An arginine on one helix of the target stood out at this site, surrounded in the starting model by aspartates from the binder and lying beside a patch of leucine and phenylalanine. The target was an SCP2 domain-containing protein from Rossellomorea, possibly just one domain of it, and the binder was a nanobody.

Target sequence: MINHLETLIEQCRSKYHLQLLFPSNPFILDFQCEDQRYTISLSNKECKIVEDPMAHDPQFVIQGNEDMIACLLEGEELLSRMVENNQLDIKGGYRQLLFIESVLWLTRPVVKETVEI

Starting nanobody: QVQLQESGGGLVQAGGSLRLSCAASGSSKIFLDMDWDRQAPGKQRELVATITIIGITRYADSVKGRFTISRDNAKNTVYLQMNSLKPEDTAVYYCNAADLDDDGDFEDYWGQGTQVTVSS

Predicted starting complex, target first:
């Protein structure tokens, strides 16, 4: 879980065109997996994993088991399709779903093949 | 100030085609998503098609296979190609664009609408 989120944050930080889509005040995104909660802060100033999730109210929540969230973060499938297929649940609006889907797709790992070189 | 202007509506015979356009002015930013909605007399407004900044499209079941949404980010414009039109497609068609404000809340911008009338 945490390694996938660290990769997501690294991608958000390295792709300045992506940061242009983010608000000035942070967009707060939760991933809720069984008894664990991970919080992401996205702004055009800073993208990070939040160390104290209780200090923030999320604008969007993705709920599921660890395997399904990993599938999402690895770019195996679009968020909207995973929701339609009952693989994940969300709390938030349709616009937030489309925004987060776009962010996750643009930050997905592009190489999934085993490469020895 | 952001303004959306629809064009391309009109009167067409059943089985015909129309292409709607919606240009945004007053902003240079690329919108996160752009939609076409429609409202027939006496009915509630319904989503017809949406396209995201990553090019993912969604369609209402009633138009799937007949309508195609596309966008041109350089012109800040969204299009709706409507083929195989039916009288039930008669409605005012509205363009919508959405973006995040500084607080991370969504702002919607709507056009004034363009009338599409499909005669039998």

All structures and effects on binding came from a model's predictions, and none was measured. Numbering runs sequentially along each chain, without an antibody scheme.

The arginine, the target's Arg95, formed salt bridges with the nanobody's Asp33, Asp35 and Asp108. All mutations below were in the nanobody, and each variant was compared with the baseline, the best design up to then.

## Variant 1: positions 54 and 96

Ile54 to His with Asn96 to Gln was far inferior by the score. Ile54, in CDR2, had rested on the target's Ser102, Trp105 and Leu106, while Asn96 hydrogen-bonded to its Arg95. The variant could not be placed reliably. A polar ring may suit that largely hydrophobic patch poorly, but either mutation could have been responsible.

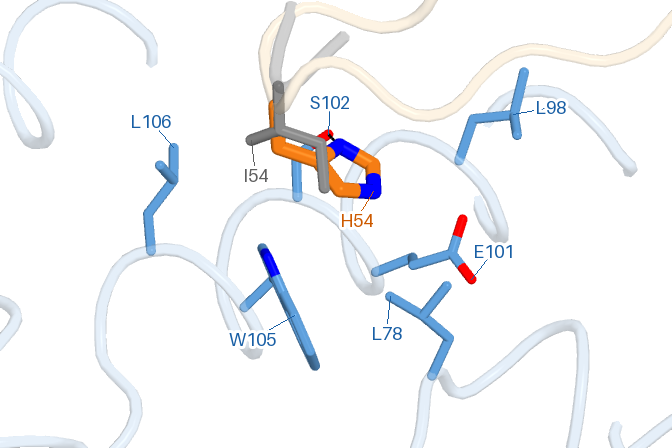
Ile54 to His near target Ser102, Trp105 and Leu106, with the old side chain gray, the new one orange and target residues blue. Throughout, dashed lines are the polar contacts of just the one model drawn; the description keeps to bonds found in a majority of the models.

## Variant 2: positions 32 and 104

Leu32 to Val with Gly104 to Val scored as superior and became the baseline. Val32, in CDR1, traded the target's Leu21 for Leu98 and kept Phe99. In CDR3, where glycine had offered little, Val104 lay against the target's Asn25, Phe27 and Gln59. The nanobody's Ile30 also engaged target Leu20 and Leu21. The added packing apparently outweighed lost polar contacts, including the salt bridge from Arg58 to the target's Glu101.

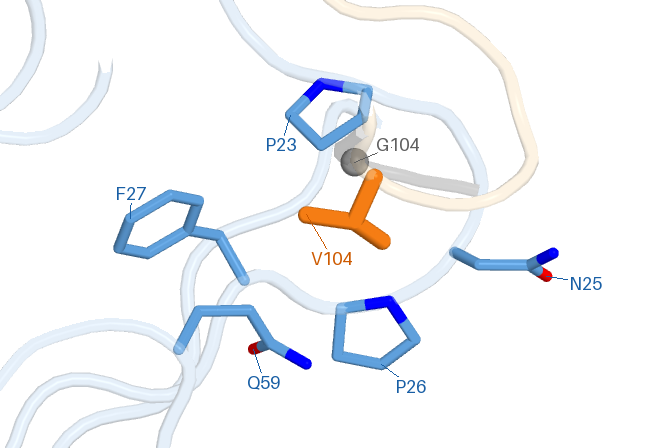
Gly104 to Val beside target Asn25, Phe27 and Gln59.

## Variant 3: positions 29, 102 and 106

Lys29 to Phe, Asp102 to Tyr and Phe106 to Tyr were together inferior. Phe29 remained peripheral. Tyr102 exchanged hydrogen bonds with the target's Ser24 and Asn25 for packing on Phe27 and Gln96. Tyr106 left the target's Arg95, Gln96 and Phe99, and Val104 lost its packing too, suggesting a displaced CDR3.

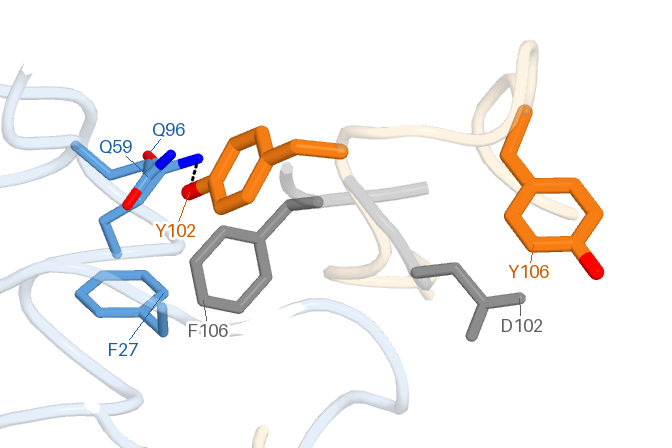
Asp102 to Tyr and Phe106 to Tyr near target Phe27, Gln59 and Gln96, with the old binder superimposed on the new pose.

## Variant 4: position 30

Ile30 to Leu was superior by the score and was kept. Both residues made a backbone hydrogen bond to the target's Leu20 and packed against Leu20 and Leu21. The contacts did not explain the gain, though moving the branch away from the backbone may have eased the fit.

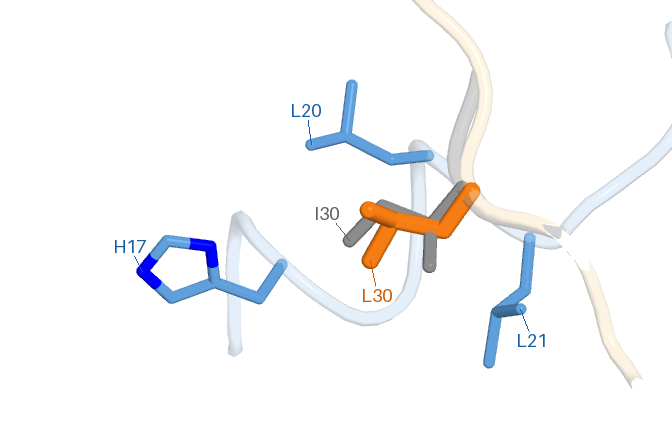
Ile30 to Leu beside target His17, Leu20 and Leu21.

## Variant 5: positions 103 and 106

Asp103 to Thr with Phe106 to Ile proved inferior. Position 103 hardly engaged the target either way. Ile106 retained the target's Arg95 and Gln96 but no longer reached Phe99, and Asp102 and Val104 lost contacts nearby. The ring may have helped to brace the loop.

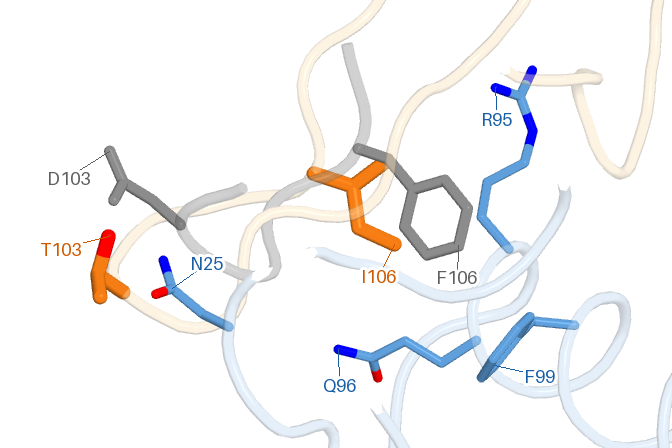
Phe106 to Ile and Asp103 to Thr near target Asn25, Arg95, Gln96 and Phe99.

## Variant 6: positions 30, 50 and 103

Leu30 to Val, Thr50 to Val and Asp103 to Tyr gave an inferior score. Val30 preserved the contacts with target Leu20 and Leu21, Val50 stayed clear, and Tyr103 only grazed target Asn25. The cause was unclear, although valine, like isoleucine, branches next to the backbone.

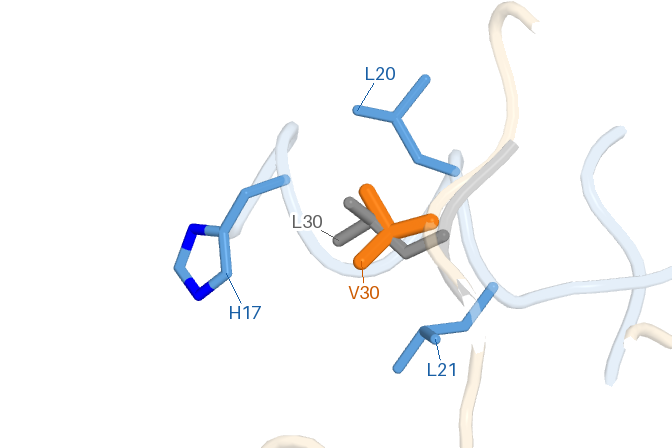
Leu30 to Val beside target His17, Leu20 and Leu21.

## Variant 7: positions 30 and 54

Leu30 to Phe with Ile54 to Leu was markedly inferior. Phe30 kept the target's Leu21 but lost Leu20, including the backbone bond, while Leu54 met the same partners as isoleucine. Asp35 and Asn96 both let go of the target's Arg95, so the disturbance spread beyond the mutated positions.

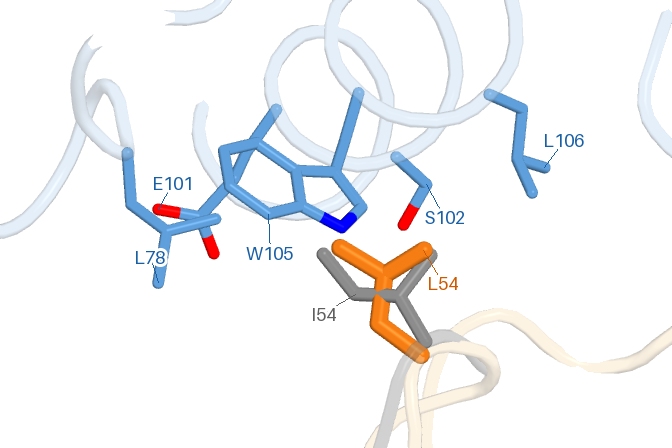
Ile54 to Leu against target Glu101, Ser102, Trp105 and Leu106.

## Variant 8: position 28

Ser28 to Asn left the score essentially unchanged and was not kept. Both small polar residues merely skirted the target's Leu20, at the rim of the interface.

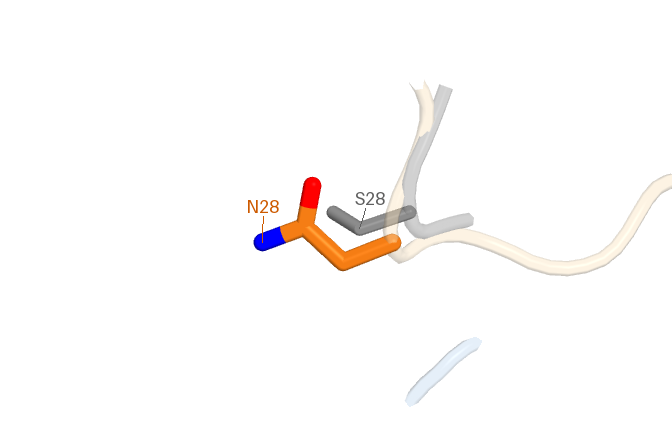
Ser28 to Asn, with no target residue near enough to draw.

## Variant 9: positions 53 and 108

Ile53 to Val with Asp108 to Ile was superior, and both were carried forward. Val53 still touched the target's Leu21. Ile108 replaced a salt bridge to the target's Arg95 with packing against it, and Asn96 lost its hydrogen bond there. With Asp33 and Asp35 still pairing the charge, another carboxylate was probably dispensable.

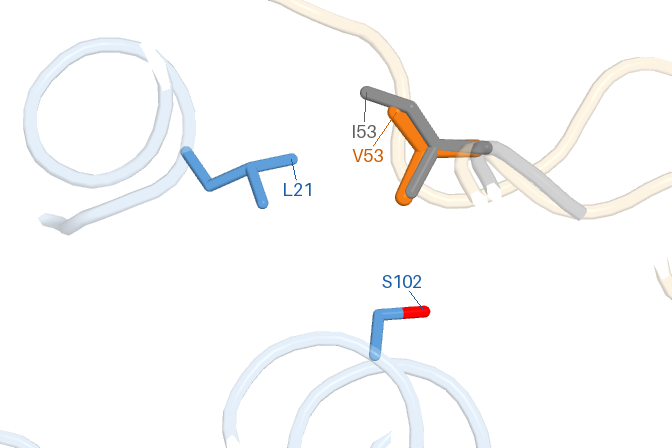
Ile53 to Val near target Leu21 and Ser102.

## Variant 10: position 29

Lys29 to Arg scored about level with the baseline and was set aside. Lysine had only brushed the target, whereas arginine hydrogen-bonded to the backbone of its Leu21 and Phe22. Such edge bonds may do little more than replace bonds to water.

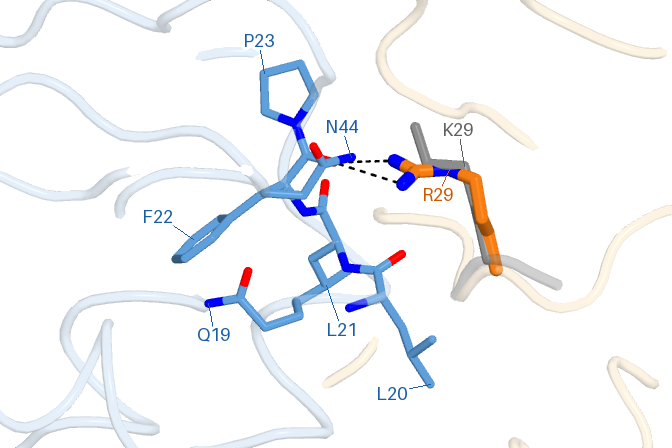
Lys29 to Arg near target Leu21 and Phe22.

## Variant 11: positions 104 and 106

Val104 to Ile with Phe106 to Leu was inferior by a wide margin. Ile104 kept valine's partners, but Leu106 lost the target's Gln96, and Ile108 came off its Arg95. This again suggested a supporting role for the ring, although crowding at 104 remained possible.

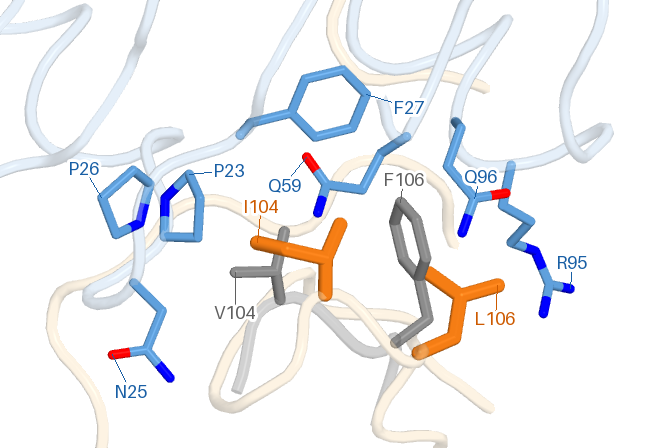
Val104 to Ile and Phe106 to Leu near target Phe27, Arg95 and Gln96.

## Variant 12: positions 30, 50 and 100

Leu30 to Ile, Thr50 to Val and Leu100 to Gly were far inferior in combination. Ile30 lost the target's His17 and Leu21, and Val50 made only glancing contact. Gly100 gave up packing on the target's Pro23, Phe27 and Phe99, and Asp102 and Val104 loosened. Emptying that hydrophobic spot plausibly added to the cost of reverting position 30.

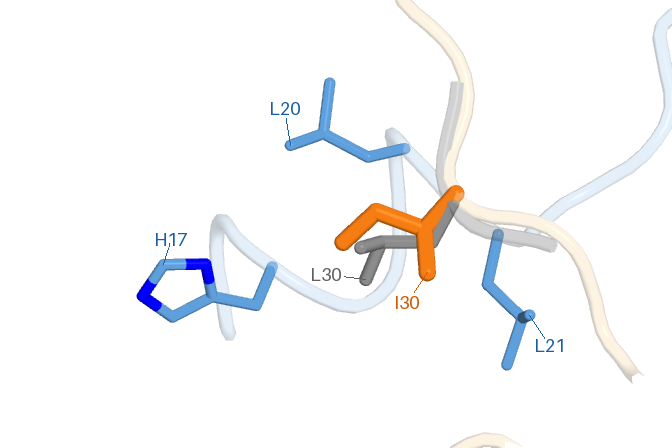
Leu30 to Ile beside target His17, Leu20 and Leu21.

## Variant 13: positions 29, 30 and 101

Lys29 to Arg, Leu30 to Arg and Asp101 to Asn earned a superior score and formed the new baseline. Arg29 again bonded to the target's backbone. Arg30 kept the backbone bond to target Leu20 and packed on Leu20 and Leu21, presumably through its aliphatic stem. Asn101, like aspartate, scarcely met target Pro23. Since Arg29 alone had been neutral, the gain probably involved the other mutations.

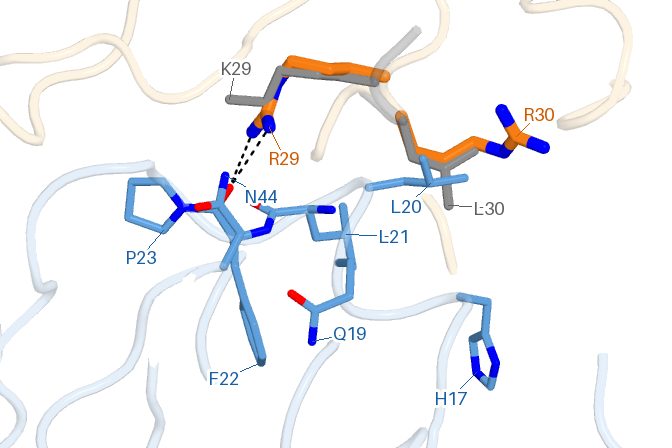
Lys29 to Arg and Leu30 to Arg near target Leu20, Leu21 and Phe22.

## Variant 14: positions 29 and 98

Arg29 to Ala with Ala98 to Gly was strongly inferior. Ala29 lost the bonds to the target's backbone, and Gly98 lacked the methyl that had touched its Arg95. Because those bonds had earlier added little, lost packing or a more flexible CDR3 seemed plausible, though unproven.

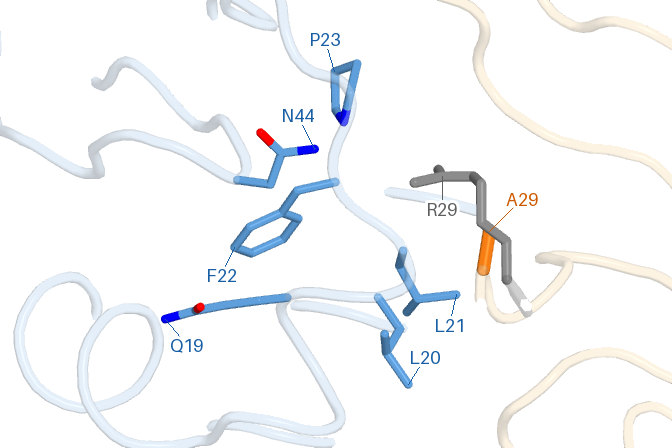
Arg29 to Ala near target Leu21 and Phe22.

## Variant 15: positions 30 and 53

Arg30 to Trp with Val53 to His came out inferior. Trp30 reached across to the target's Phe99 and Ser102 but abandoned the backbone bond to Leu20. His53 left the target's Leu21, and Arg29, Val32 and Leu100 each lost a contact. The bulkier rings appeared to disturb the existing fit.

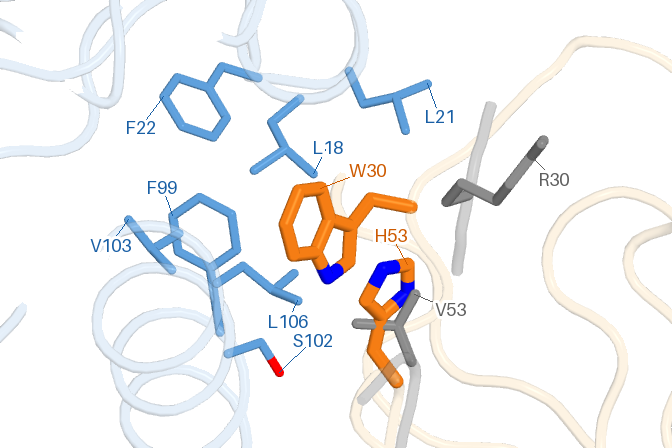
Arg30 to Trp and Val53 to His near target Leu21, Phe99, Ser102 and Leu106.

## Variant 16: positions 30, 31 and 106

Arg30 to Lys, Phe31 to Leu and Phe106 to Tyr were far inferior by the score. Lys30 lost packing on the target's Leu21, and Leu31 lost phenylalanine's faint touch there. Tyr106 gained hydrogen bonds to the backbone of target Arg95 and Gln96, which did not rescue the combination. The contacts hardly explained so large a drop.

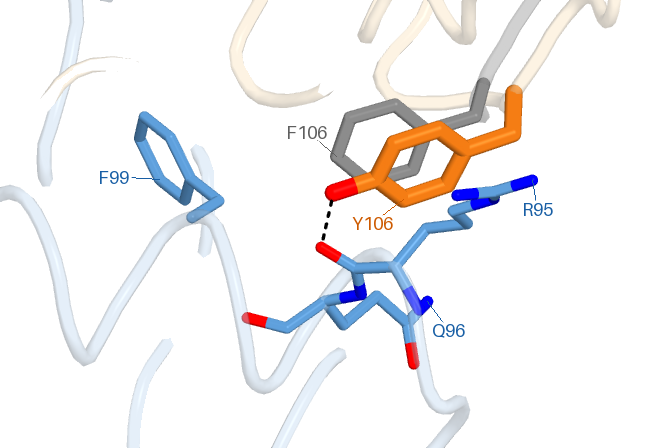
Phe106 to Tyr beside target Arg95, Gln96 and Phe99.

## Variant 17: position 100

Leu100 to Arg was, on its own, greatly inferior. Arginine still lay against the target's Pro23, Phe27 and Phe99, but Val104 came away from target Asn25, Pro26 and Phe27. A long, charged side chain probably sat badly among these nonpolar rings and shifted the loop.

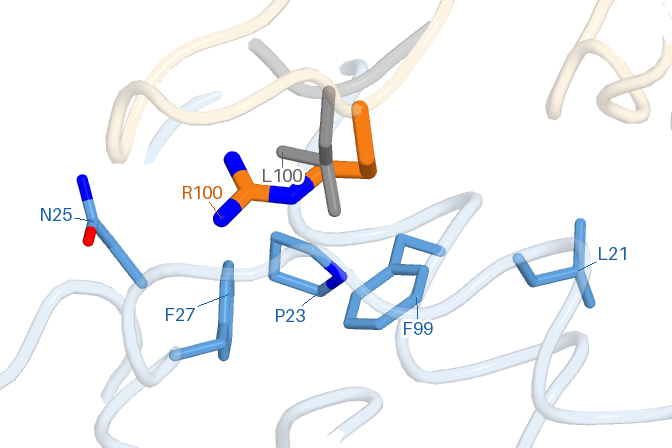
Leu100 to Arg among target Pro23, Phe27 and Phe99.

## Variant 18: positions 54, 58 and 100

Ile54 to Leu, Arg58 to Leu and Leu100 to Arg scored as far inferior. No reliable pose emerged. Besides the already costly Arg100, the variant altered the side chain lying on the target's Trp105 and removed the one hydrogen-bonding to its Tyr94.

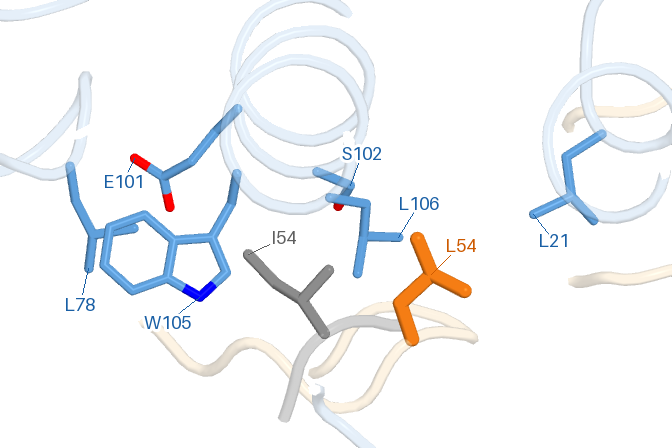
Ile54 to Leu near target Glu101, Ser102, Trp105 and Leu106.

## Variant 19: positions 30 and 104

Arg30 to Tyr with Val104 to Phe was inferior. Tyr30 kept the backbone bond and added the target's His17, while Phe104 added target Pro23 and a backbone bond to Gln96. Asp102 rearranged against target Ser24. These broader contacts gave no clear reason for the decline.

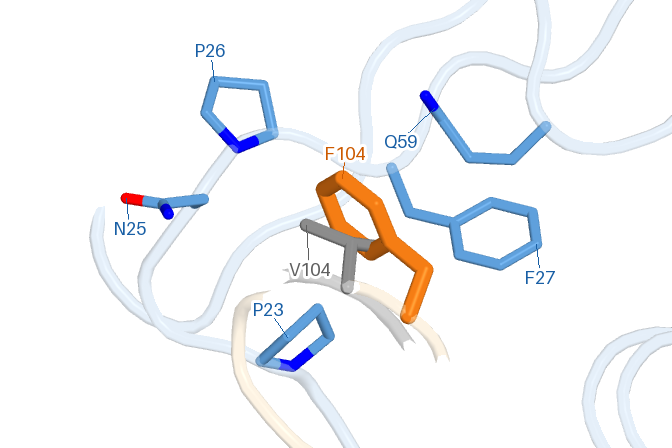
Val104 to Phe against target Pro23, Asn25, Pro26, Phe27 and Gln59.

## What the target wanted

The best design was variant 13, far superior to the start by the score and modelled with a confident interface. It carried Arg29, Arg30, Val32, Val53, Asn101, Val104 and Ile108.

Final nanobody: QVQLQESGGGLVQAGGSLRLSCAASGSSRRFVDMDWDRQAPGKQRELVATITVIGITRYADSVKGRFTISRDNAKNTVYLQMNSLKPEDTAVYYCNAADLNDDVDFEIYWGQGTQVTVSS

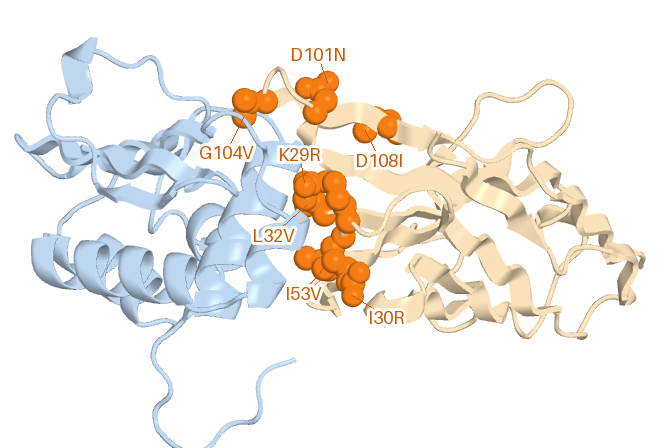
The final complex, with the target pale blue, the nanobody pale orange and side chains differing from the start as orange spheres.

The predictions favored meeting the target's Arg95 with Asp33 and Asp35, neither of which was varied, and flanking it with nonpolar Ala98, Phe106 and Ile108. Toward the target's Phe27, they favored Leu100 and a compact Val104, with Asp102 bonding to target Ser24 and Asn25. At position 30, arginine or leucine suited the target's Leu20 and Leu21 while preserving the backbone bond. Val32 and Val53 covered the target's Leu98, Phe99 and Leu21, and Ile54 covered its Trp105 and Leu106.

The clearest thing to avoid was arginine at 100. Aromatic rings at 30, glycine at 98 or 100, and replacements of Ile54 or Phe106 were also disfavored, though only ever tested alongside other mutations. Extra hydrogen bonds at the rim did not by themselves improve predicted binding.